# Fitting a minibinder to ribosomal RNA methyltransferase H

A tyrosine on one helix of ribosomal RNA large subunit methyltransferase H pokes into the side of our starting design, a 68-residue minibinder. All three binder helices touch it. Around it, the target offers a mix of hydrophobic and charged side chains.

Target sequence: MEITIVAVGKIKERYLKEGIAEYLKRLSPYARLAVIEVDDENAPENLSPAEAEKVVKKEGERILAKITPSSFVIALDLKGKNLSSEEFAHFISEKNLYGQSKLTFIIGGSLGLSREVLERADFKLSFGRMTYPHQLMRLILLEQIYRAFKIIRGEPYHK

Starting binder: MSLEEFIEDLERAVELAKEIAEAAADGDDEALEELLEEFAEVDKRIDEYADENGDPDEIYEWARELWR

Folding the sequences together gives this model.
């Protein structure tokens, strides 16, 4: 199974980069994982709604350029479906079983995802109602994926 | 802030990031609210230290060990 994470913006915090690298190492026996970072837009603090929409649209164009046409696309979206760890494990297992072995997860910037990206998505996933700092979203996603593979394989989960 | 206090904040930030990821997977919104509030405070102090003293590579090799 191939899993690509397309994320807007760079992680500035070196200690978080080390955490992402550790999760990628832990996941390597289960899947080929890659993280693709696309540039964010510089956004002033006092964005009008129209300016914010332009930022999100430009970021969306960069995201779409990185999506392999044949992949199953999962957008991380606050209004998406919230899955339990068992439901998410089942979701991943079914995709692999039915020949959808290329998954692309999308993490937007601080202003969210464009309409065009959400329309491209085959599924919208939520981690509940909490708003997370965008620099933690990669770690949160990687933990969910790791937990899912441990469930699929019936292996002990390590914290 | 001293180097020792920075190292303690770094250790705490890594611990918090792990706990936040786990609580998100568990759907524990009450724990998440508290953890995210503390993470923001600790991350701010880490950023302030880096702004004043630079971003020393040797200290972040310590962070790598904390994740393992």
């Amino acid at each position: 199974m191939e899993i690509t994470i397309v994320a807007v913006g760079k992680i500035k915090e070196r200690y978080l980069k080390e955490g992402i690298a550790e999760y990628l190492k832990r996941l390597s026996p289960y899947a080929r994982l890659a993280v693709i970072e696309v540039d964010d837009e510089n956004a002033p603090e006092n964005l009008s709604p129209a300016e914010a929409e332009k930022v999100v649209k430009k970021e969306g164009e960069r995201i779409l350029a990185k999506i392999t046409p044949s992949s199953f696309v999962i957008a991380l979206d606050l209004k998406g479906k919230n899955l339990s760890s068992e439901e998410f494990a089942h979701f991943i297992s079914e995709k692999n079983l039915y020949g959808q072995s290329k998954l692309t997860f999308i993490i937007g910037g601080s202003l969210g995802l464009s309409r065009e990206v959400l329309e491209r998505a085959d599924f919208k996933l939520s981690f509940g109602r909490m708003t997370y700092p965008h620099q933690l979203m990669r770690l949160i996603l990687l933990e969910q994926i790791y937990r899912a593979f441990k469930i699929i394989r019936g292996e002990p989960y390590h914290k | 802030m001293s180097l020792e206090e920075f190292i303690e904040d770094l250790e705490r930030a890594v611990e918090l990031a792990k706990e936040i990821a786990e609580a998100a997977a568990d759907g524990d919104d009450e724990a998440l609210e508290e953890l995210l509030e503390e993470f923001a405070e600790v991350d701010k102090r880490i950023d302030e230290y880096a702004d004043e003293n630079g971003d020393p590579d040797e200290i972040y090799e310590w962070a790598r060990e904390l994740w393992r």

That tyrosine is the target's Tyr15. Each trial mutates the binder and compares it with the parent, the best design so far. Every structure and binding effect here comes from computation, with nothing measured.

## E22K + E33N

Which binds more strongly, E22K + E33N or the parent? The variant is predicted to, and it becomes the new parent. In binder helix 1, Lys22 keeps the old glutamate's contact with target Lys159 and adds a hydrogen bond to its backbone. In helix 2, Asn33 settles against target Met130, which Glu33 only grazed. Either change could be responsible.

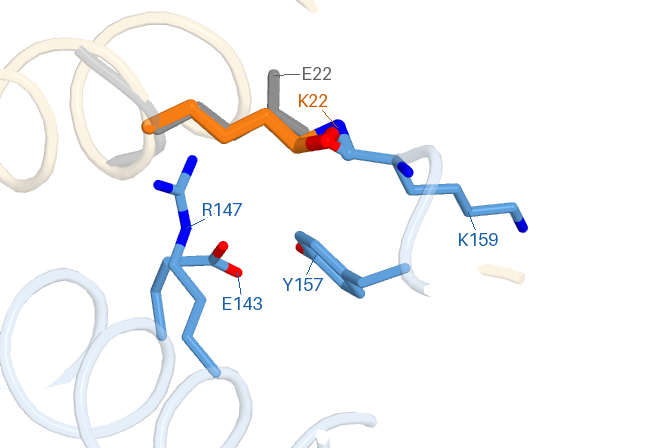
E22K near target Glu143, Arg147, Tyr157 and Lys159, with the old side chain gray, the new one orange and target residues blue. Only one of the repeated predictions is pictured each time, with dashes for its possible hydrogen bonds; the text counts only contacts that most of the models share.

## A24L

Is A24L favourable or unfavourable? Neither: it looks neutral in the model, so the parent stays. The helix 1 alanine touches target Tyr132, whereas leucine reaches Phe127 and Gln144. But binder Ile20 loses target Tyr132 and Leu136, and binder Asp26 loses its salt bridge to Arg147. Gains and losses may cancel.

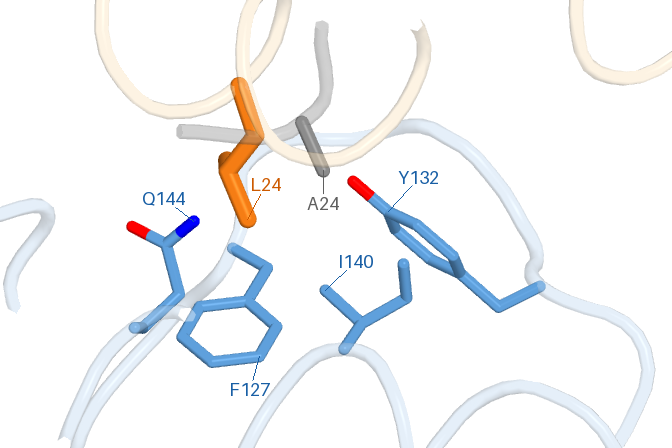
A24L among target Phe127, Tyr132, Ile140 and Gln144.

## D43I + Y60F

Might D43I + Y60F bind more poorly? Yes, far poorer binding is expected, and the variant has no reliable placement. In the parent, helix 2's Asp43 hydrogen-bonds to target Tyr15 and Gln135, and helix 3's Tyr60 to target Arg14. Neither replacement side chain can make such bonds, a plausible cause of the drop.

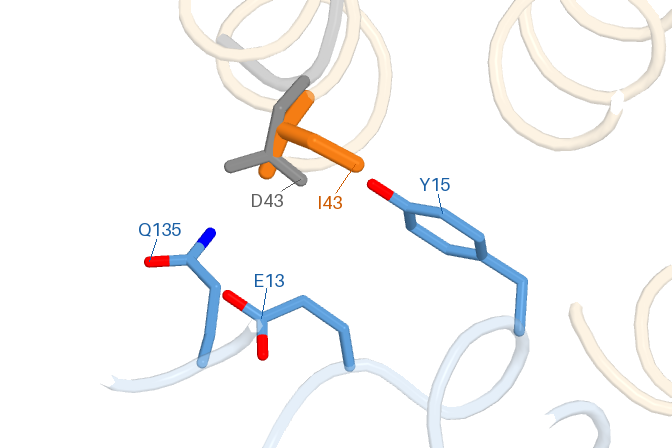
D43I overlaid on the parent's pose, near target Glu13, Tyr15 and Gln135.

## D55E + W67R

True or false: D55E + W67R strengthens binding? False; predicted binding gets much weaker, with no convincing complex. The parent's loop residue Asp55 forms a salt bridge with target Arg14. Its Trp67, in helix 3, lies against target Glu18, Gly19, Glu22 and Leu139 and hydrogen-bonds to the Tyr15 backbone. Glutamate preserves the charge at 55, so losing the broad ring is the likelier problem.

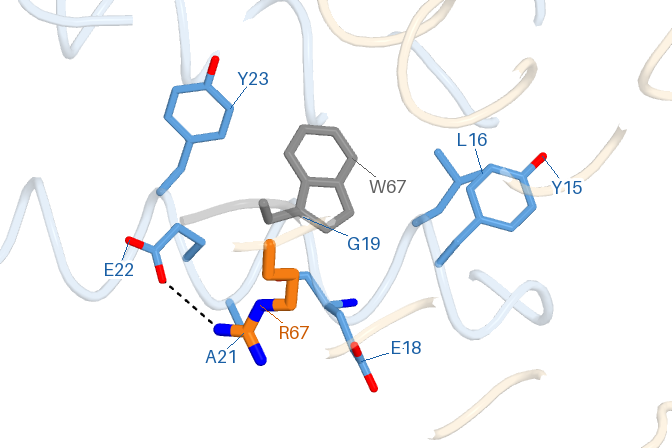
W67R beside target Tyr15, Glu18, Gly19 and Glu22.

## A17Q + K22W

Does A17Q + K22W enhance affinity, reduce it or leave it alone? It sharply reduces predicted affinity, leaving the binder's position uncertain. Both sites are in helix 1, where Ala17 brushes target Leu16 and Leu136 and Lys22 bonds to the Lys159 backbone. A larger, polar glutamine may fit badly beside those leucines, though the tryptophan could also be at fault.

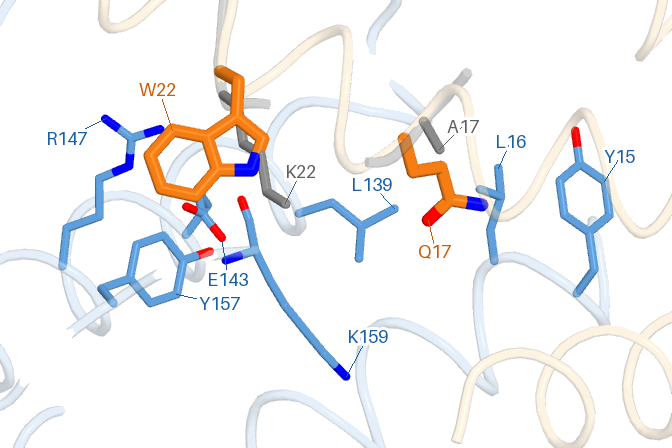
K22W and A17Q overlaid on the parent's pose, near target Tyr15, Leu16, Glu143 and Lys159.

## L10F + I59V

Which comes out ahead, L10F + I59V or the parent? The parent has the stronger modelled binding. Phe10 in helix 1 touches target Tyr15 just as leucine does, but the shorter Val59 in helix 3 loses isoleucine's contact with target Arg14. The extra aromatic ring brings no evident compensation.

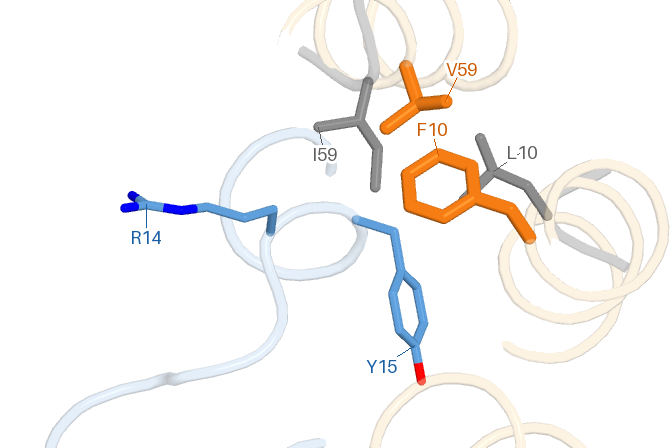
L10F and I59V with target Arg14 and Tyr15.

## D47W

Does D47W help or hurt binding? It hurts badly in the prediction, and no dependable pose emerges. Asp47, in helix 2, sits near the like charge of target Glu13, so replacing it might seem attractive. This mutation comes alone, however, and suggests that a bulky ring is a poor match for the charged target loop.

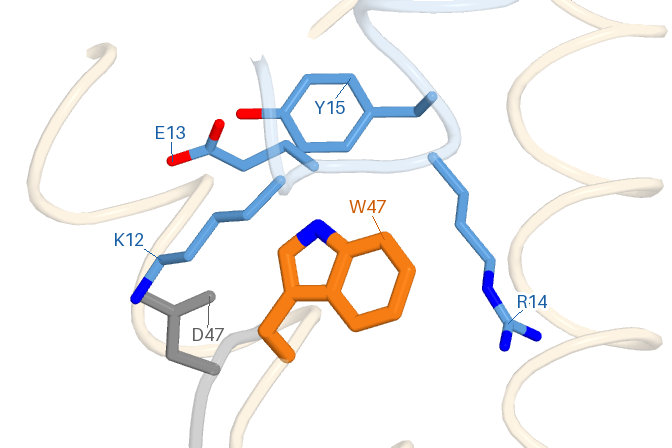
D47W overlaid on the parent's pose, near target Lys12, Glu13, Arg14 and Tyr15.

## L10A + Y60V

Should we expect weaker binding from L10A + Y60V? Yes, the model has it weaker. Ala10 no longer holds contact with target Tyr15. Val60 still touches target Arg14 and Glu18 but lacks tyrosine's hydrogen bond to Arg14. Both mutations trim the interface, and their costs cannot be separated.

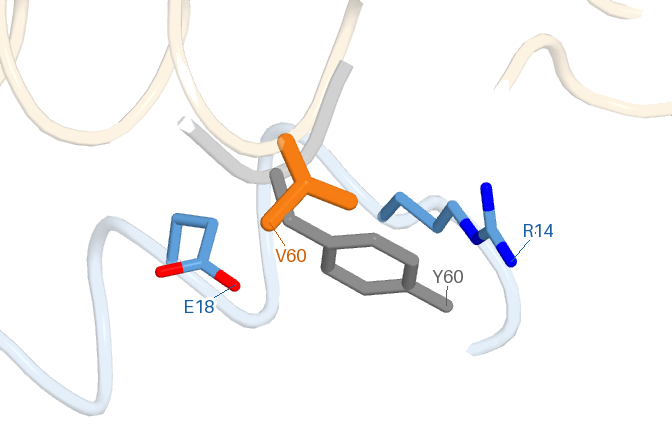
Y60V beside target Arg14 and Glu18.

## W67L

Is it true that W67L improves binding? No; computed binding falls steeply. Leucine keeps none of tryptophan's contacts along the target's Tyr15 helix, and binder Asp43 also loses its hydrogen bond to Tyr15. This single mutation suggests that hydrophobicity is not enough. Glycine has no side chain, so target Gly19 probably leaves room for a wide, flat ring.

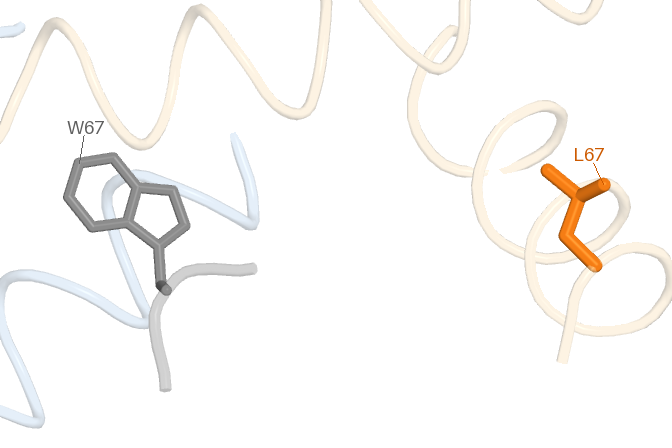
W67L with the old binder overlaid on the new pose, and no target residue near enough to draw.

## A13L + K22R

Does A13L + K22R raise, lower or preserve affinity? It lowers predicted affinity. Leu13 in helix 1 touches target Tyr15, as alanine does, while binder Ile46 loses that contact, perhaps through crowding. Arg22 stays against target Lys159 but gives up lysine's backbone hydrogen bond.

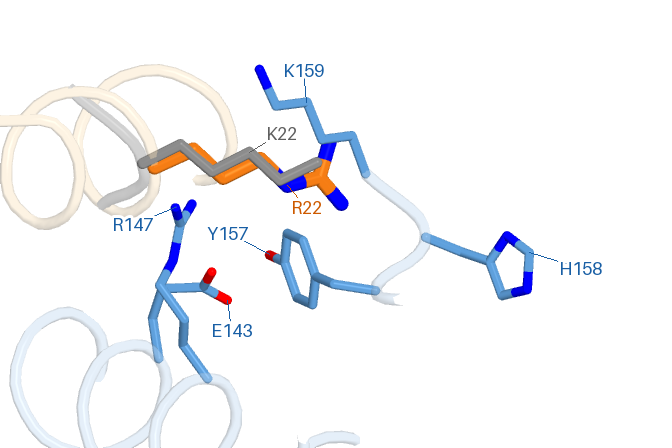
K22R near target Glu143, Arg147, Tyr157 and Lys159.

## D47H + R64L

Which is the stronger binder, D47H + R64L or the parent? The parent, according to the prediction. His47 swaps a like-charge encounter with target Glu13 for a hydrogen bond. In helix 3, Leu64 touches target Glu18 but cannot keep arginine's salt bridge to it. With a polar contact gained and another lost, the cause is unclear.

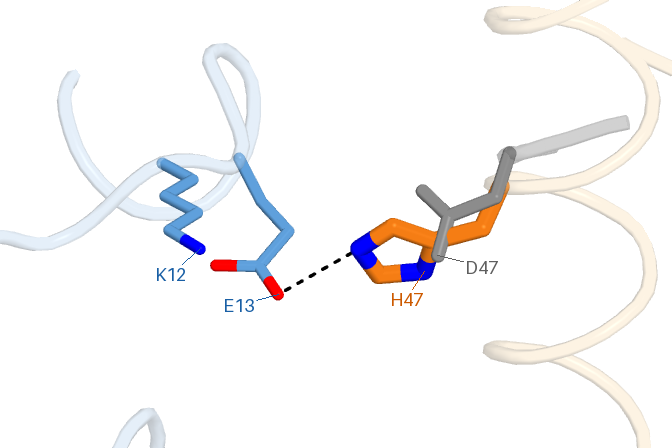
D47H beside target Lys12 and Glu13.

## L10P + A25R

Is L10P + A25R good or bad for binding? The model finds it strongly unfavourable. Pro10 loses leucine's contact with target Tyr15, and proline tends to disrupt helices. Further along helix 1, Arg25 puts a positive charge where alanine rested against target Arg147, and binder Asp26 loses its salt bridge there. Distortion and repulsion could both contribute.

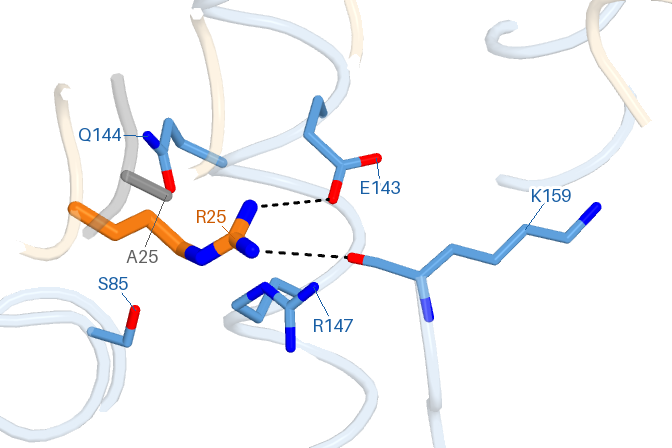
A25R near target Glu143, Gln144, Arg147 and Lys159.

## K22W + W67I

Might K22W + W67I weaken binding? Yes, much weaker binding is expected. Binder Trp22 touches target Glu143 and Lys159 and hydrogen-bonds to Tyr157, replacing lysine's backbone bond. Ile67, however, makes no lasting target contact. Given the W67L result, the missing ring at 67 could account for the drop.

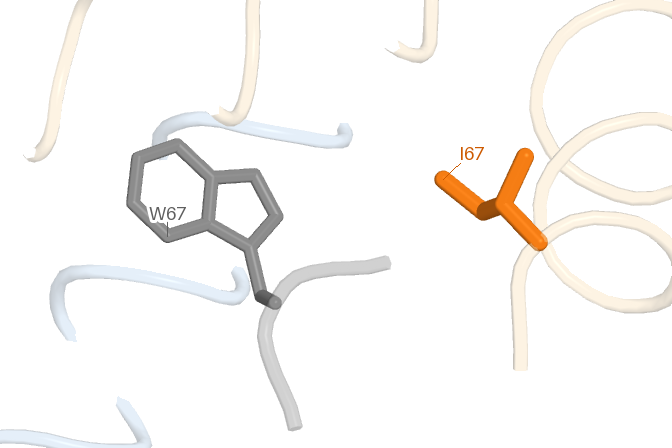
W67I with the old binder overlaid on the new pose, and no target residue in drawing range.

## W67H

True or false: W67H tightens binding? False; predicted binding is far weaker. Histidine is aromatic and can donate a hydrogen bond, yet it retains none of tryptophan's contacts. Its smaller ring probably cannot span the surface from target Gly19 to Leu139.

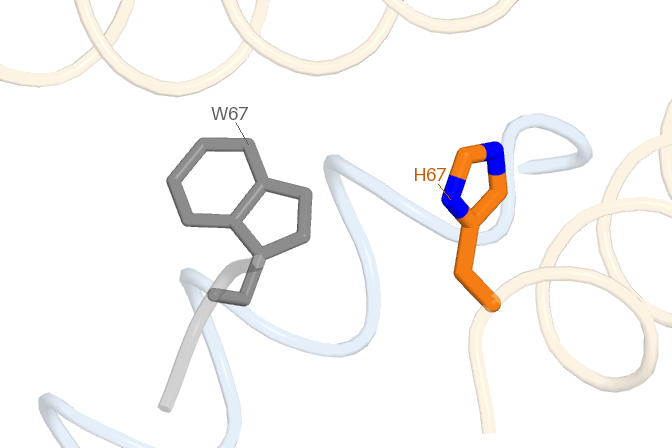
W67H with the old binder overlaid on the new pose, and no target residue close enough to show.

## K22Y + D43H

Is K22Y + D43H affinity-enhancing, affinity-reducing or neutral? It is strongly affinity-reducing in the model. Binder Tyr22 lies against target Tyr157 and Lys159 without lysine's backbone bond. His43 keeps aspartate's hydrogen bonds to target Tyr15 and Gln135 and adds one to Glu13. Elsewhere, binder Phe39 loses Tyr15 and Ala25 loses Arg147, so the new rings may disturb the overall fit.

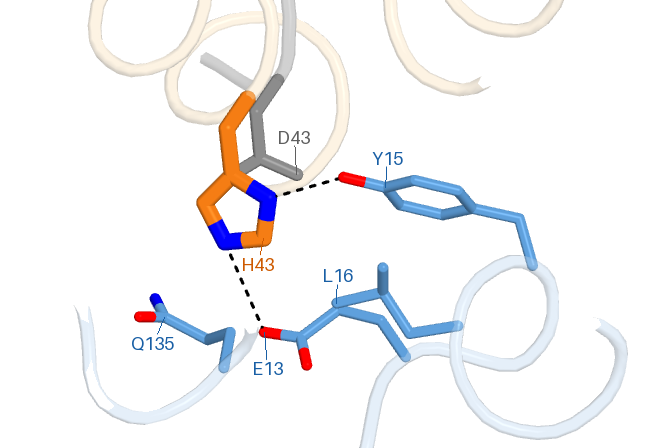
D43H among target Glu13, Tyr15, Leu16 and Gln135.

## A24V + R64E

Which ranks higher, A24V + R64E or the parent? The variant appears stronger in the prediction and takes over as parent. Val24 keeps alanine's contact with target Tyr132 and adds Phe127 and Ile140, a hydrophobic cluster that seems to suit it better than leucine. Glu64 gives up the salt bridge and only skims target Glu18. Valine offers the clearer explanation, though it is not tested alone.

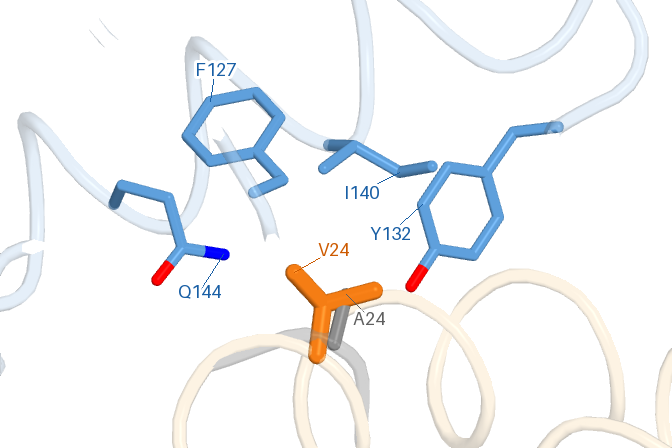
A24V among target Phe127, Tyr132, Ile140 and Gln144.

## K22E + D43E

Is K22E + D43E favourable or unfavourable? Neither; modelled binding is similar, and the parent stays. The binder's Glu22 touches target Lys159, as lysine does in this parent. Glu43 keeps the hydrogen bond to target Tyr15 and leans against it, but drops Gln135. Unless the effects offset each other, position 22 needs no positive charge and 43 accepts a longer acid.

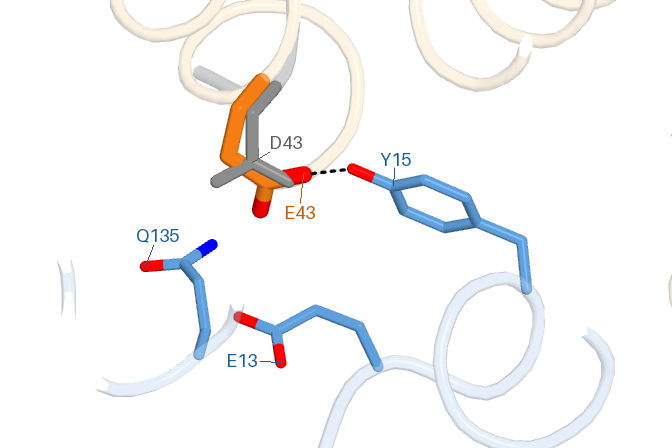
D43E near target Glu13, Tyr15 and Gln135.

## P56L

Might P56L bind more poorly? No; it is predicted to bind better, and it is kept. Neither proline nor leucine at this loop position makes steady contact with the target. Nearby, binder Asp57 takes over the salt bridge to target Arg14 from Asp55, Ile59 lets go of Arg14, and Trp67 gains packing against Tyr15. Removing proline may let the loop and helix 3 settle differently.

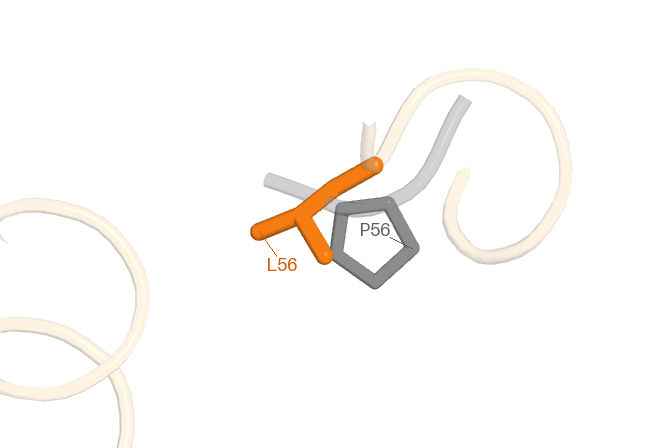
P56L, with no target residue near enough to draw.

## What this target wants

The best design carries E22K + A24V + E33N + P56L + R64E. Its predicted binding is far better than the starting design's, and its interface is modelled with confidence.

Final binder: MSLEEFIEDLERAVELAKEIAKAVADGDDEALNELLEEFAEVDKRIDEYADENGDLDEIYEWAEELWR

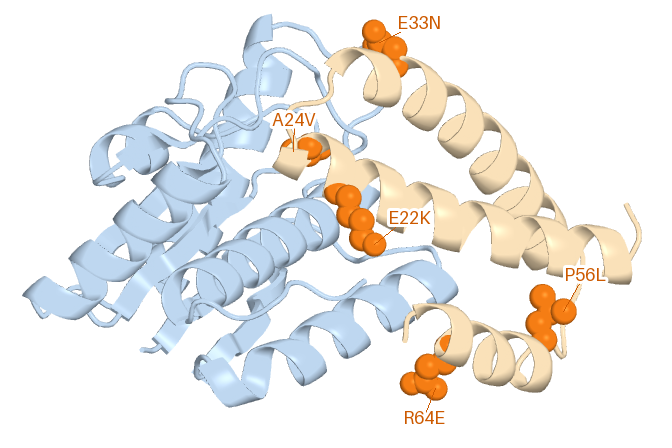
The final complex, with the target pale blue, the binder pale orange and side chains that differ from the start as orange spheres.

The predictions favor tryptophan at binder position 67, lying over target Gly19 and bonding to the Tyr15 backbone. Leucine and histidine each fail to replace it. Target Tyr15 is cradled by binder Leu10, Ala13, Phe39 and Ile46, with an aspartate or glutamate at 43 supplying a hydrogen bond. Variants that change 10 or 13 all fare worse, though always with a second mutation present.

On the target's hydrophobic patch, the predictions favor a compact valine at 24, against Phe127, Tyr132 and Ile140. Binder Leu32, Asn33 and Leu36 cover the stretch from target Met130 to Pro133.

Around the edge, the best model pairs binder Asp26, Asp47 and Asp57 with target Arg147, Lys12 and Arg14, respectively, and keeps Tyr60 against Arg14. Lysine or glutamate appears workable at 22, the arginine at 64 is dispensable, and leucine is preferred to proline at 56.

The predictions argue against shrinking Trp67 or putting tryptophan at 47. Less directly, they discourage rings at 22 and 43, proline within helix 1, and a positive charge facing target Arg147.